# Mutating a nanobody against a Photobacterium KTSC domain protein

The target was a KTSC domain-containing protein from Photobacterium.

Target sequence: MIDWVIVSSDLIKKIGHDVTNDCLYIDFSQRDEYEVYANVSLYAFYHFSLATSIDEYYQQVIRSSYSLKH

Starting nanobody, numbered sequentially: QVQLAETGGGLVQPGGARTLSCAASESIFKFLLLGWYRQAPGKPRELVAEIFIVGITNYGDSLKGRFTISRDNAANTVNLQMNNLAPEDTALYYCNARGIRGGIAYIYWGQGTQVTVSS

Backbone model:
């Protein structure tokens, strides 16, 4: 089961975490397909979902620190 | 409507110590992340310390182990112990509380408490 959090962002509508597989899901405002990142702990998910700038965290941390699975 | 009340600011001598405390007015949100930020005149607001509900902590790079954050989950309070204070620590210190309720992220800020370290 994916736990979704709606975030305040122009780029991203919501982010989700699948605790069973440690996968991060990103649902973008202007795209129909999710990005899925591997090996994202629940802590990393909370750090992202609660960031003061969701868009900056995505660009500078998520994209550079984790492997895109899908 | 969550209110954050900071206490413990004031004037302190160099080398001195001070404890800041912040209490949330409501416990209906699970605050996953509590923290302290500071802003000196003419500088951007920077992270001082943050603590997750499970006790994991992060500290700002400039603090060199002089500050310790703790939280009391039953009381919805967060404390910042500051040791060996220097004039560069002079700033307005803000309490911050962040949580998720009903799948929505919420972020709350206090009004700030001034800490002034005399030169």
């Amino acid at each position: 089961m994916i736990d979704w959090v709606i975030v305040s962002s122009d780029l991203i509508k919501k982010i989700g975490h699948d605790v069973t597989n440690d996968c991060l899901y990103i649902d973008f405002s202007q795209r129909d397909e999710y990005e899925v990142y591997a090996n994202v702990s629940l802590y990393a998910f909370y750090h992202f979902s609660l960031a003061t700038s969701i868009d900056e965290y995505y660009q500078q941390v998520i994209r550079s620190s984790y492997s895109l699975k899908h | 409507q969550v209110q954050l009340a900071e206490t413990g600011g004031g004037l302190v001598q160099p080398g001195g110590a001070r404890t800041l405390s912040c209490a949330a007015s409501e416990s209906i949100f699970k605050f996953l992340l509590l923290g302290w930020y500071r802003q000196a005149p003419g500088k951007p607001r920077e992270l001082v310390a943050e603590i997750f509900i499970v006790g994991i902590t992060n500290y700002g790079d400039s603090l060199k182990g002089r500050f310790t954050i703790s939280r009391d989950n039953a009381a919805n309070t967060v404390n910042l112990q500051m040791n060996n204070l220097a004039p560069e620590d002079t700033a307005l210190y803000y309490c911050n509380a962040r949580g998720i309720r009903g799948g929505i992220a919420y972020i709350y800020w206090g009004q700030g408490t001034q800490v002034t370290v005399s030169s």

All structures and binding outcomes here were computed, and none was checked by experiment.

## Candidate 1: G99S+I100V+G103P

These mutations changed CDR3 of the starting nanobody, the first baseline, which had no reliable placement on the target and thus no assignable contacts. The candidate came out behind in the prediction. It too lacked a dependable pose, leaving the decline unexplained.

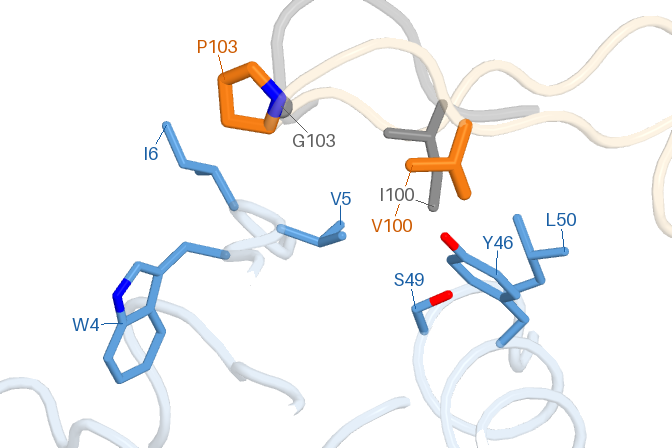
I100V and G103P near target V5, I6 and L50, with old side chains in gray, new ones in orange and target residues in blue. The close-ups each come from a single predicted structure, whose polar contacts are dashed; the text goes by what most predictions agree on, which may be fewer bonds.

## Candidate 2: F52L+V54P+I56T

Three hydrophobic CDR2 residues with no known partners became leucine, proline and threonine. Predicted binding stayed about the same. The placement remained uncertain, and individual effects could not be separated.

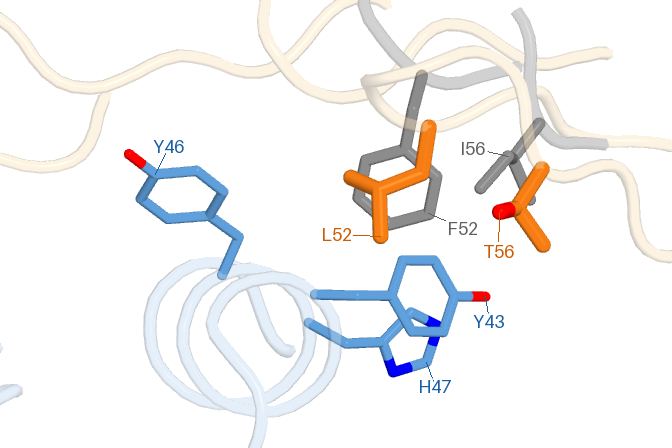
F52L and I56T with target Y43, Y46 and H47.

## Candidate 3: F52W+R98V+I107W

Tryptophans entered CDR2 and CDR3, and valine replaced a CDR3 arginine, all at sites without defined contacts. Together they were predicted to diminish binding. No trustworthy pose emerged to show whether added bulk or lost charge mattered.

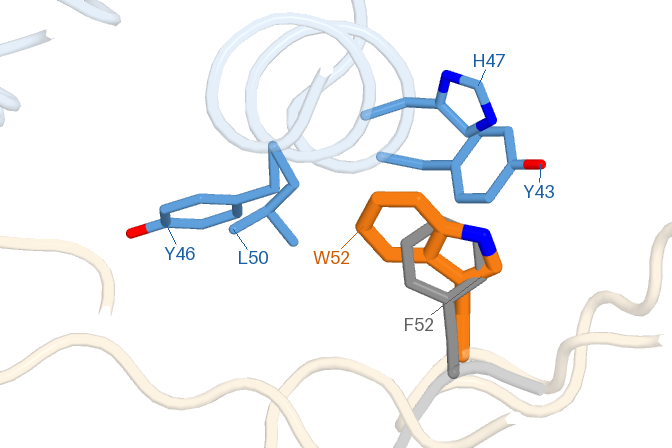
F52W with target Y43, Y46, H47 and L50.

## Candidate 4: V54N

V54 in CDR2, with no established partner, became a polar asparagine. The candidate came out about level in the prediction. An amide here was not enough to settle the nanobody on the target.

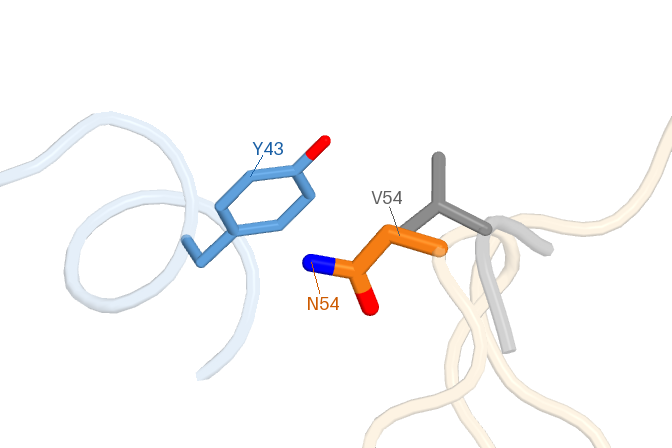
V54N beside target Y43.

## Candidate 5: L32Y

In CDR1, tyrosine replaced L32, whose contacts were unknown. The prediction hardly moved, and the larger aromatic side chain left the docking unresolved.

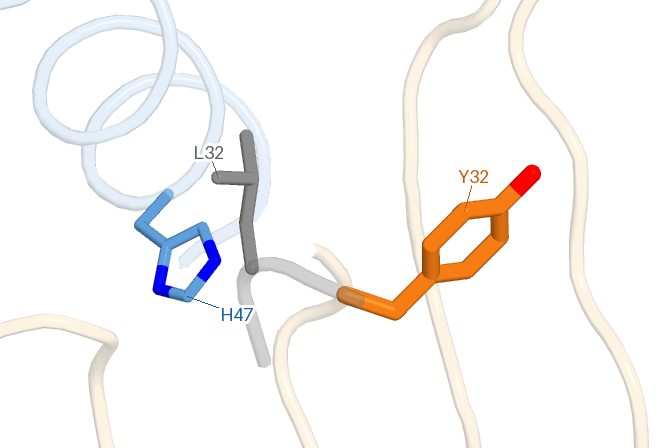
L32Y and target H47, with the old binder superimposed on the new pose.

## Candidate 6: L33R

The neighboring L33, also without assigned contacts, became arginine. This put the candidate behind in the prediction. A charge may have been unwelcome at this hydrophobic position, but there was no credible pose to support that idea.

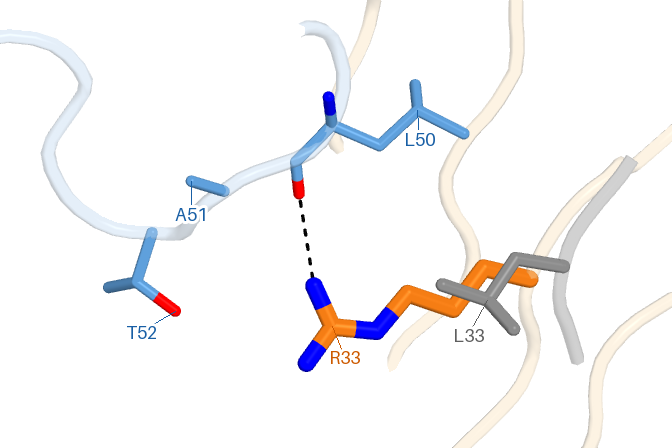
L33R with target L50, A51 and T52.

## Candidate 7: G103K

G103 in CDR3, with no identifiable partner, gained a long, positively charged side chain. Predicted binding was essentially unchanged. The complex was still ill defined, and the starting sequence remained the baseline.

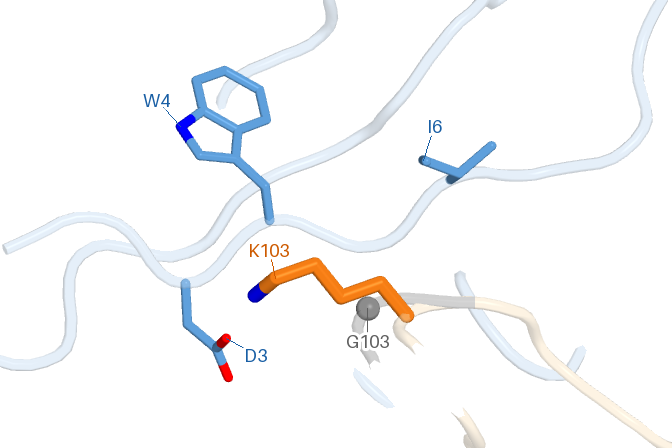
G103K with target D3, W4 and I6.

## Candidate 8: V54N+I56T+A105V

Two polar substitutions in CDR2 accompanied a larger hydrophobic residue in CDR3. None of the old residues had reliable contacts. The candidate came out far ahead in the prediction and became the baseline.

The nanobody now had a defined pose, in which N54 rested against target Y43, V105 met target L50, and T56 made no lasting contact. Valine plausibly covered the target leucine better than alanine could. However, A105V was never tried alone, and V54N alone had changed little, so the gain could only be assigned to the combination.

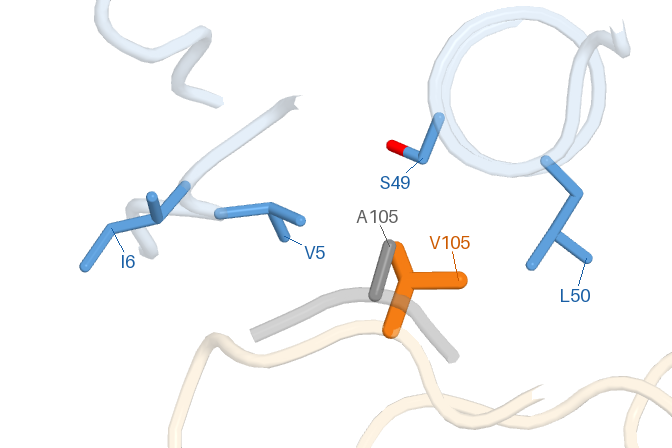
A105V with target V5, I6, S49 and L50.

## Candidate 9: G99T

G99 in CDR3, which only grazed target L50, became threonine. The mutation was predicted to boost binding and was carried forward. T99 had just as little contact with L50, so the interface did not explain the gain. A β-branched residue in place of flexible glycine may have steadied the loop.

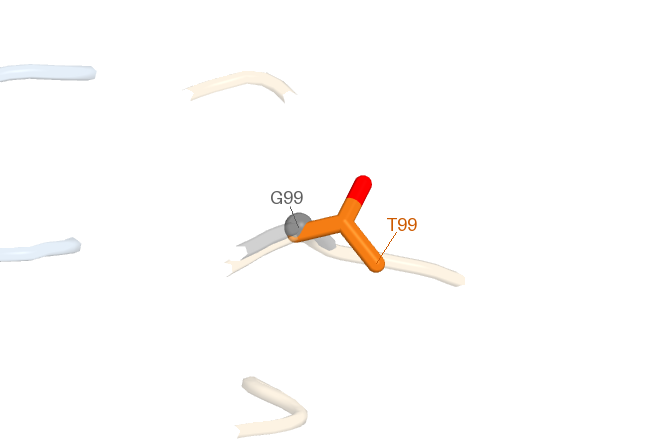
G99T, with no target residue near enough to be drawn.

## Candidate 10: F52L

F52 in CDR2 lay against target H47 and was replaced by leucine. A large boost in predicted binding followed, and the mutation joined the baseline.

L52 touched both Y43 and H47 of the target. Elsewhere, binder E50 gained a hydrogen bond to target H47, binder I53 reached target Y46, and binder R98 formed a hydrogen bond to target T52. The smaller side chain probably let the target helix sit closer. The same mutation had been part of candidate 2 without benefit, suggesting that its value depended on the surrounding sequence.

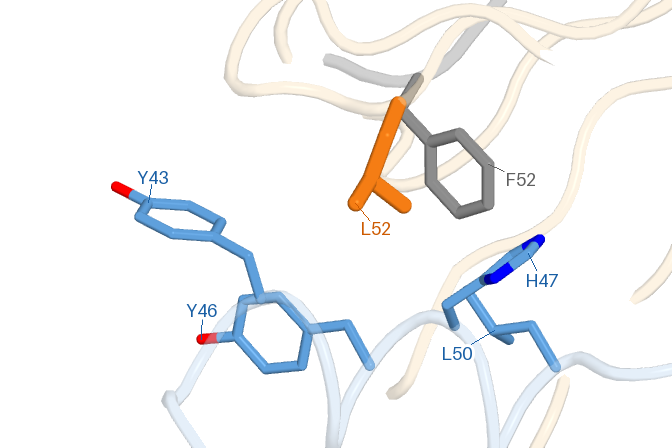
F52L with target Y43, Y46, H47 and L50.

## Candidate 11: R98N+G103L+V105I

Three CDR3 residues changed. R98 had leaned on target L50 and hydrogen-bonded to its backbone and to target T52. G103 had shared a backbone hydrogen bond with target I6, and V105 had contacted L50. The candidate fell far behind in the prediction and was dropped.

Its placement was no longer reliable. Shortening residue 98, restricting the backbone at 103 or crowding 105 could each have contributed.

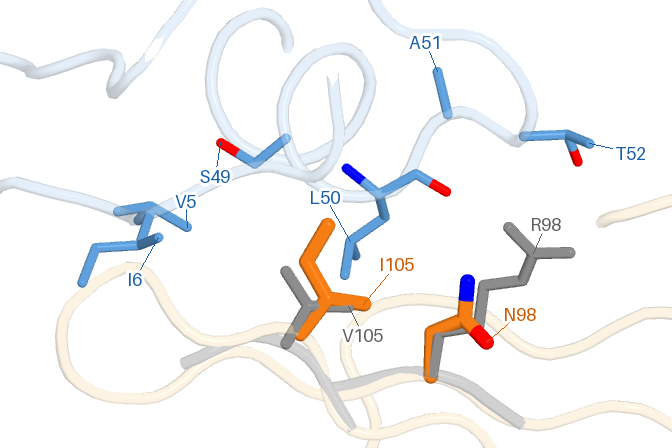
R98N and V105I near target V5, I6, L50 and T52, with the variant overlaid on the baseline pose.

## Candidate 12: I100P

Proline replaced I100, a CDR3 residue bridging target V5 and L50. This was predicted to diminish binding sharply, so isoleucine stayed. The variant had no convincing pose, perhaps because proline both shortened the hydrophobic bridge and constrained the loop backbone.

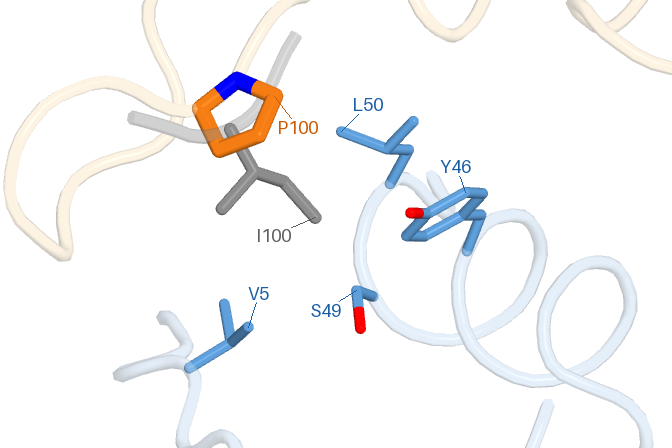
I100P near target V5, Y46, S49 and L50, overlaid on the baseline pose.

## Candidate 13: I104M

I104 in CDR3, which just brushed target I6, became methionine. The prediction was roughly a tie, and the baseline was retained. M104 made fuller contact with I6, but extra packing at this spot apparently added little.

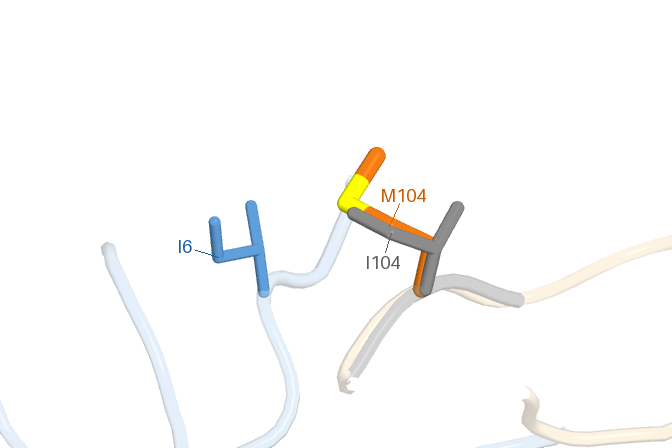
I104M beside target I6.

## Candidate 14: R98L

Binder R98, hydrogen-bonded to target T52 and the L50 backbone, was changed to leucine. The candidate landed far behind in the prediction and was set aside. This mutation alone erased the defined pose. Leucine offers hydrophobic surface but no side-chain hydrogen bonds, so arginine's reach and polar tip were probably important.

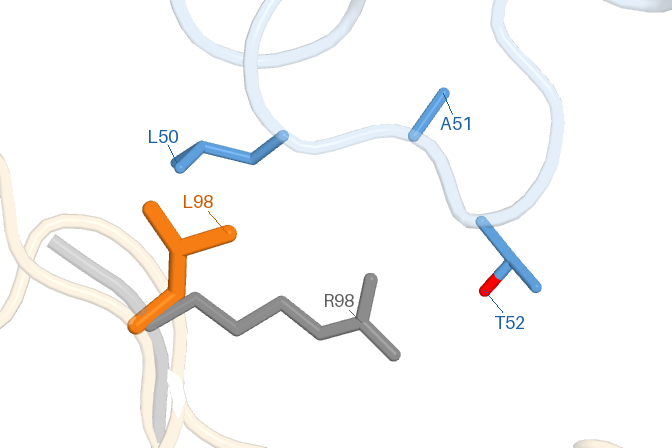
R98L near target L50, A51 and T52, superimposed on the baseline pose.

## Candidate 15: L32F

L32 in CDR1, nestled against target Y46 and L50, became phenylalanine. Predicted binding diminished greatly, and leucine was kept. The nanobody could no longer be placed with confidence, possibly because the rigid ring did not fit. The aromatic L32Y had been neutral earlier, but in a design with no settled interface to disrupt.

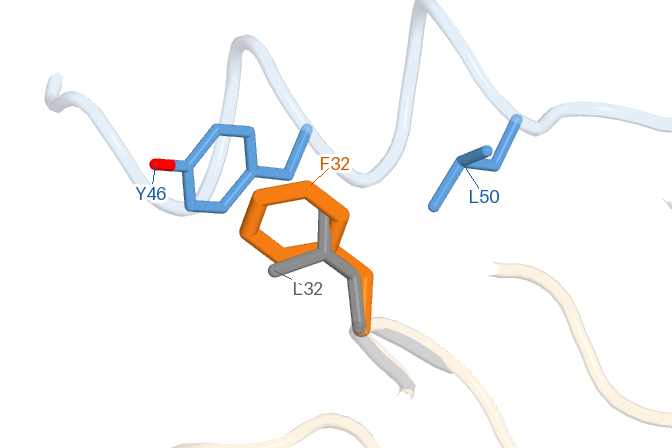
L32F near target Y46 and L50, overlaid on the baseline pose.

## Candidate 16: N54S

N54 in CDR2, which rested on target Y43, was shortened to serine. The prediction placed this candidate far behind, leaving the baseline unchanged. S54 still touched Y43, but binder I53 lost its contact with target Y46. Asparagine may have helped hold CDR2 in a shape that presented its neighbor to the helix.

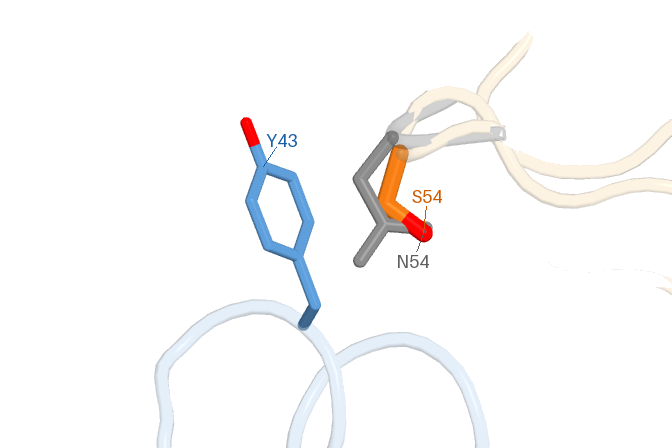
N54S beside target Y43.

## The final design and what the predictions favored

Candidate 10 was the best overall, carrying F52L+V54N+I56T+G99T+A105V. It came out far ahead of the start in the prediction, with a confidently modelled interface.

Final sequence: QVQLAETGGGLVQPGGARTLSCAASESIFKFLLLGWYRQAPGKPRELVAEILINGTTNYGDSLKGRFTISRDNAANTVNLQMNNLAPEDTALYYCNARTIRGGIVYIYWGQGTQVTVSS

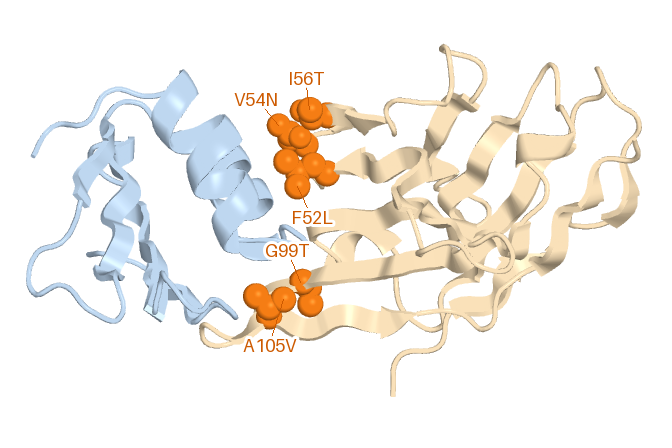
The whole final complex, with the target in pale blue, the binder in pale orange and side chains that differ from the start as orange spheres.

The predictions favored a binder that surrounded target L50 with aliphatic side chains: L32, L33, I100 and V105, with I100 also reaching target V5. Along the same helix, binder L52, I53 and N54 covered the aromatic face formed by target Y43, Y46 and H47. Once a pose was established, leucine was preferred to phenylalanine at binder position 52, asparagine to serine at 54, and threonine to glycine at 99.

Hydrogen bonds flanked this packing. Binder E50 and N58 engaged target H47, the backbone of binder G103 paired with target I6, and the long side chain of binder R98 reached target T52 and the L50 backbone.

In the binder, the predictions argued against aromatic bulk at 32 and 52, arginine at 33, proline at 100, serine at 54 and loss of the arginine at 98. They favored moderately sized hydrophobic side chains against the target helix, with hydrogen-bonding groups on either side.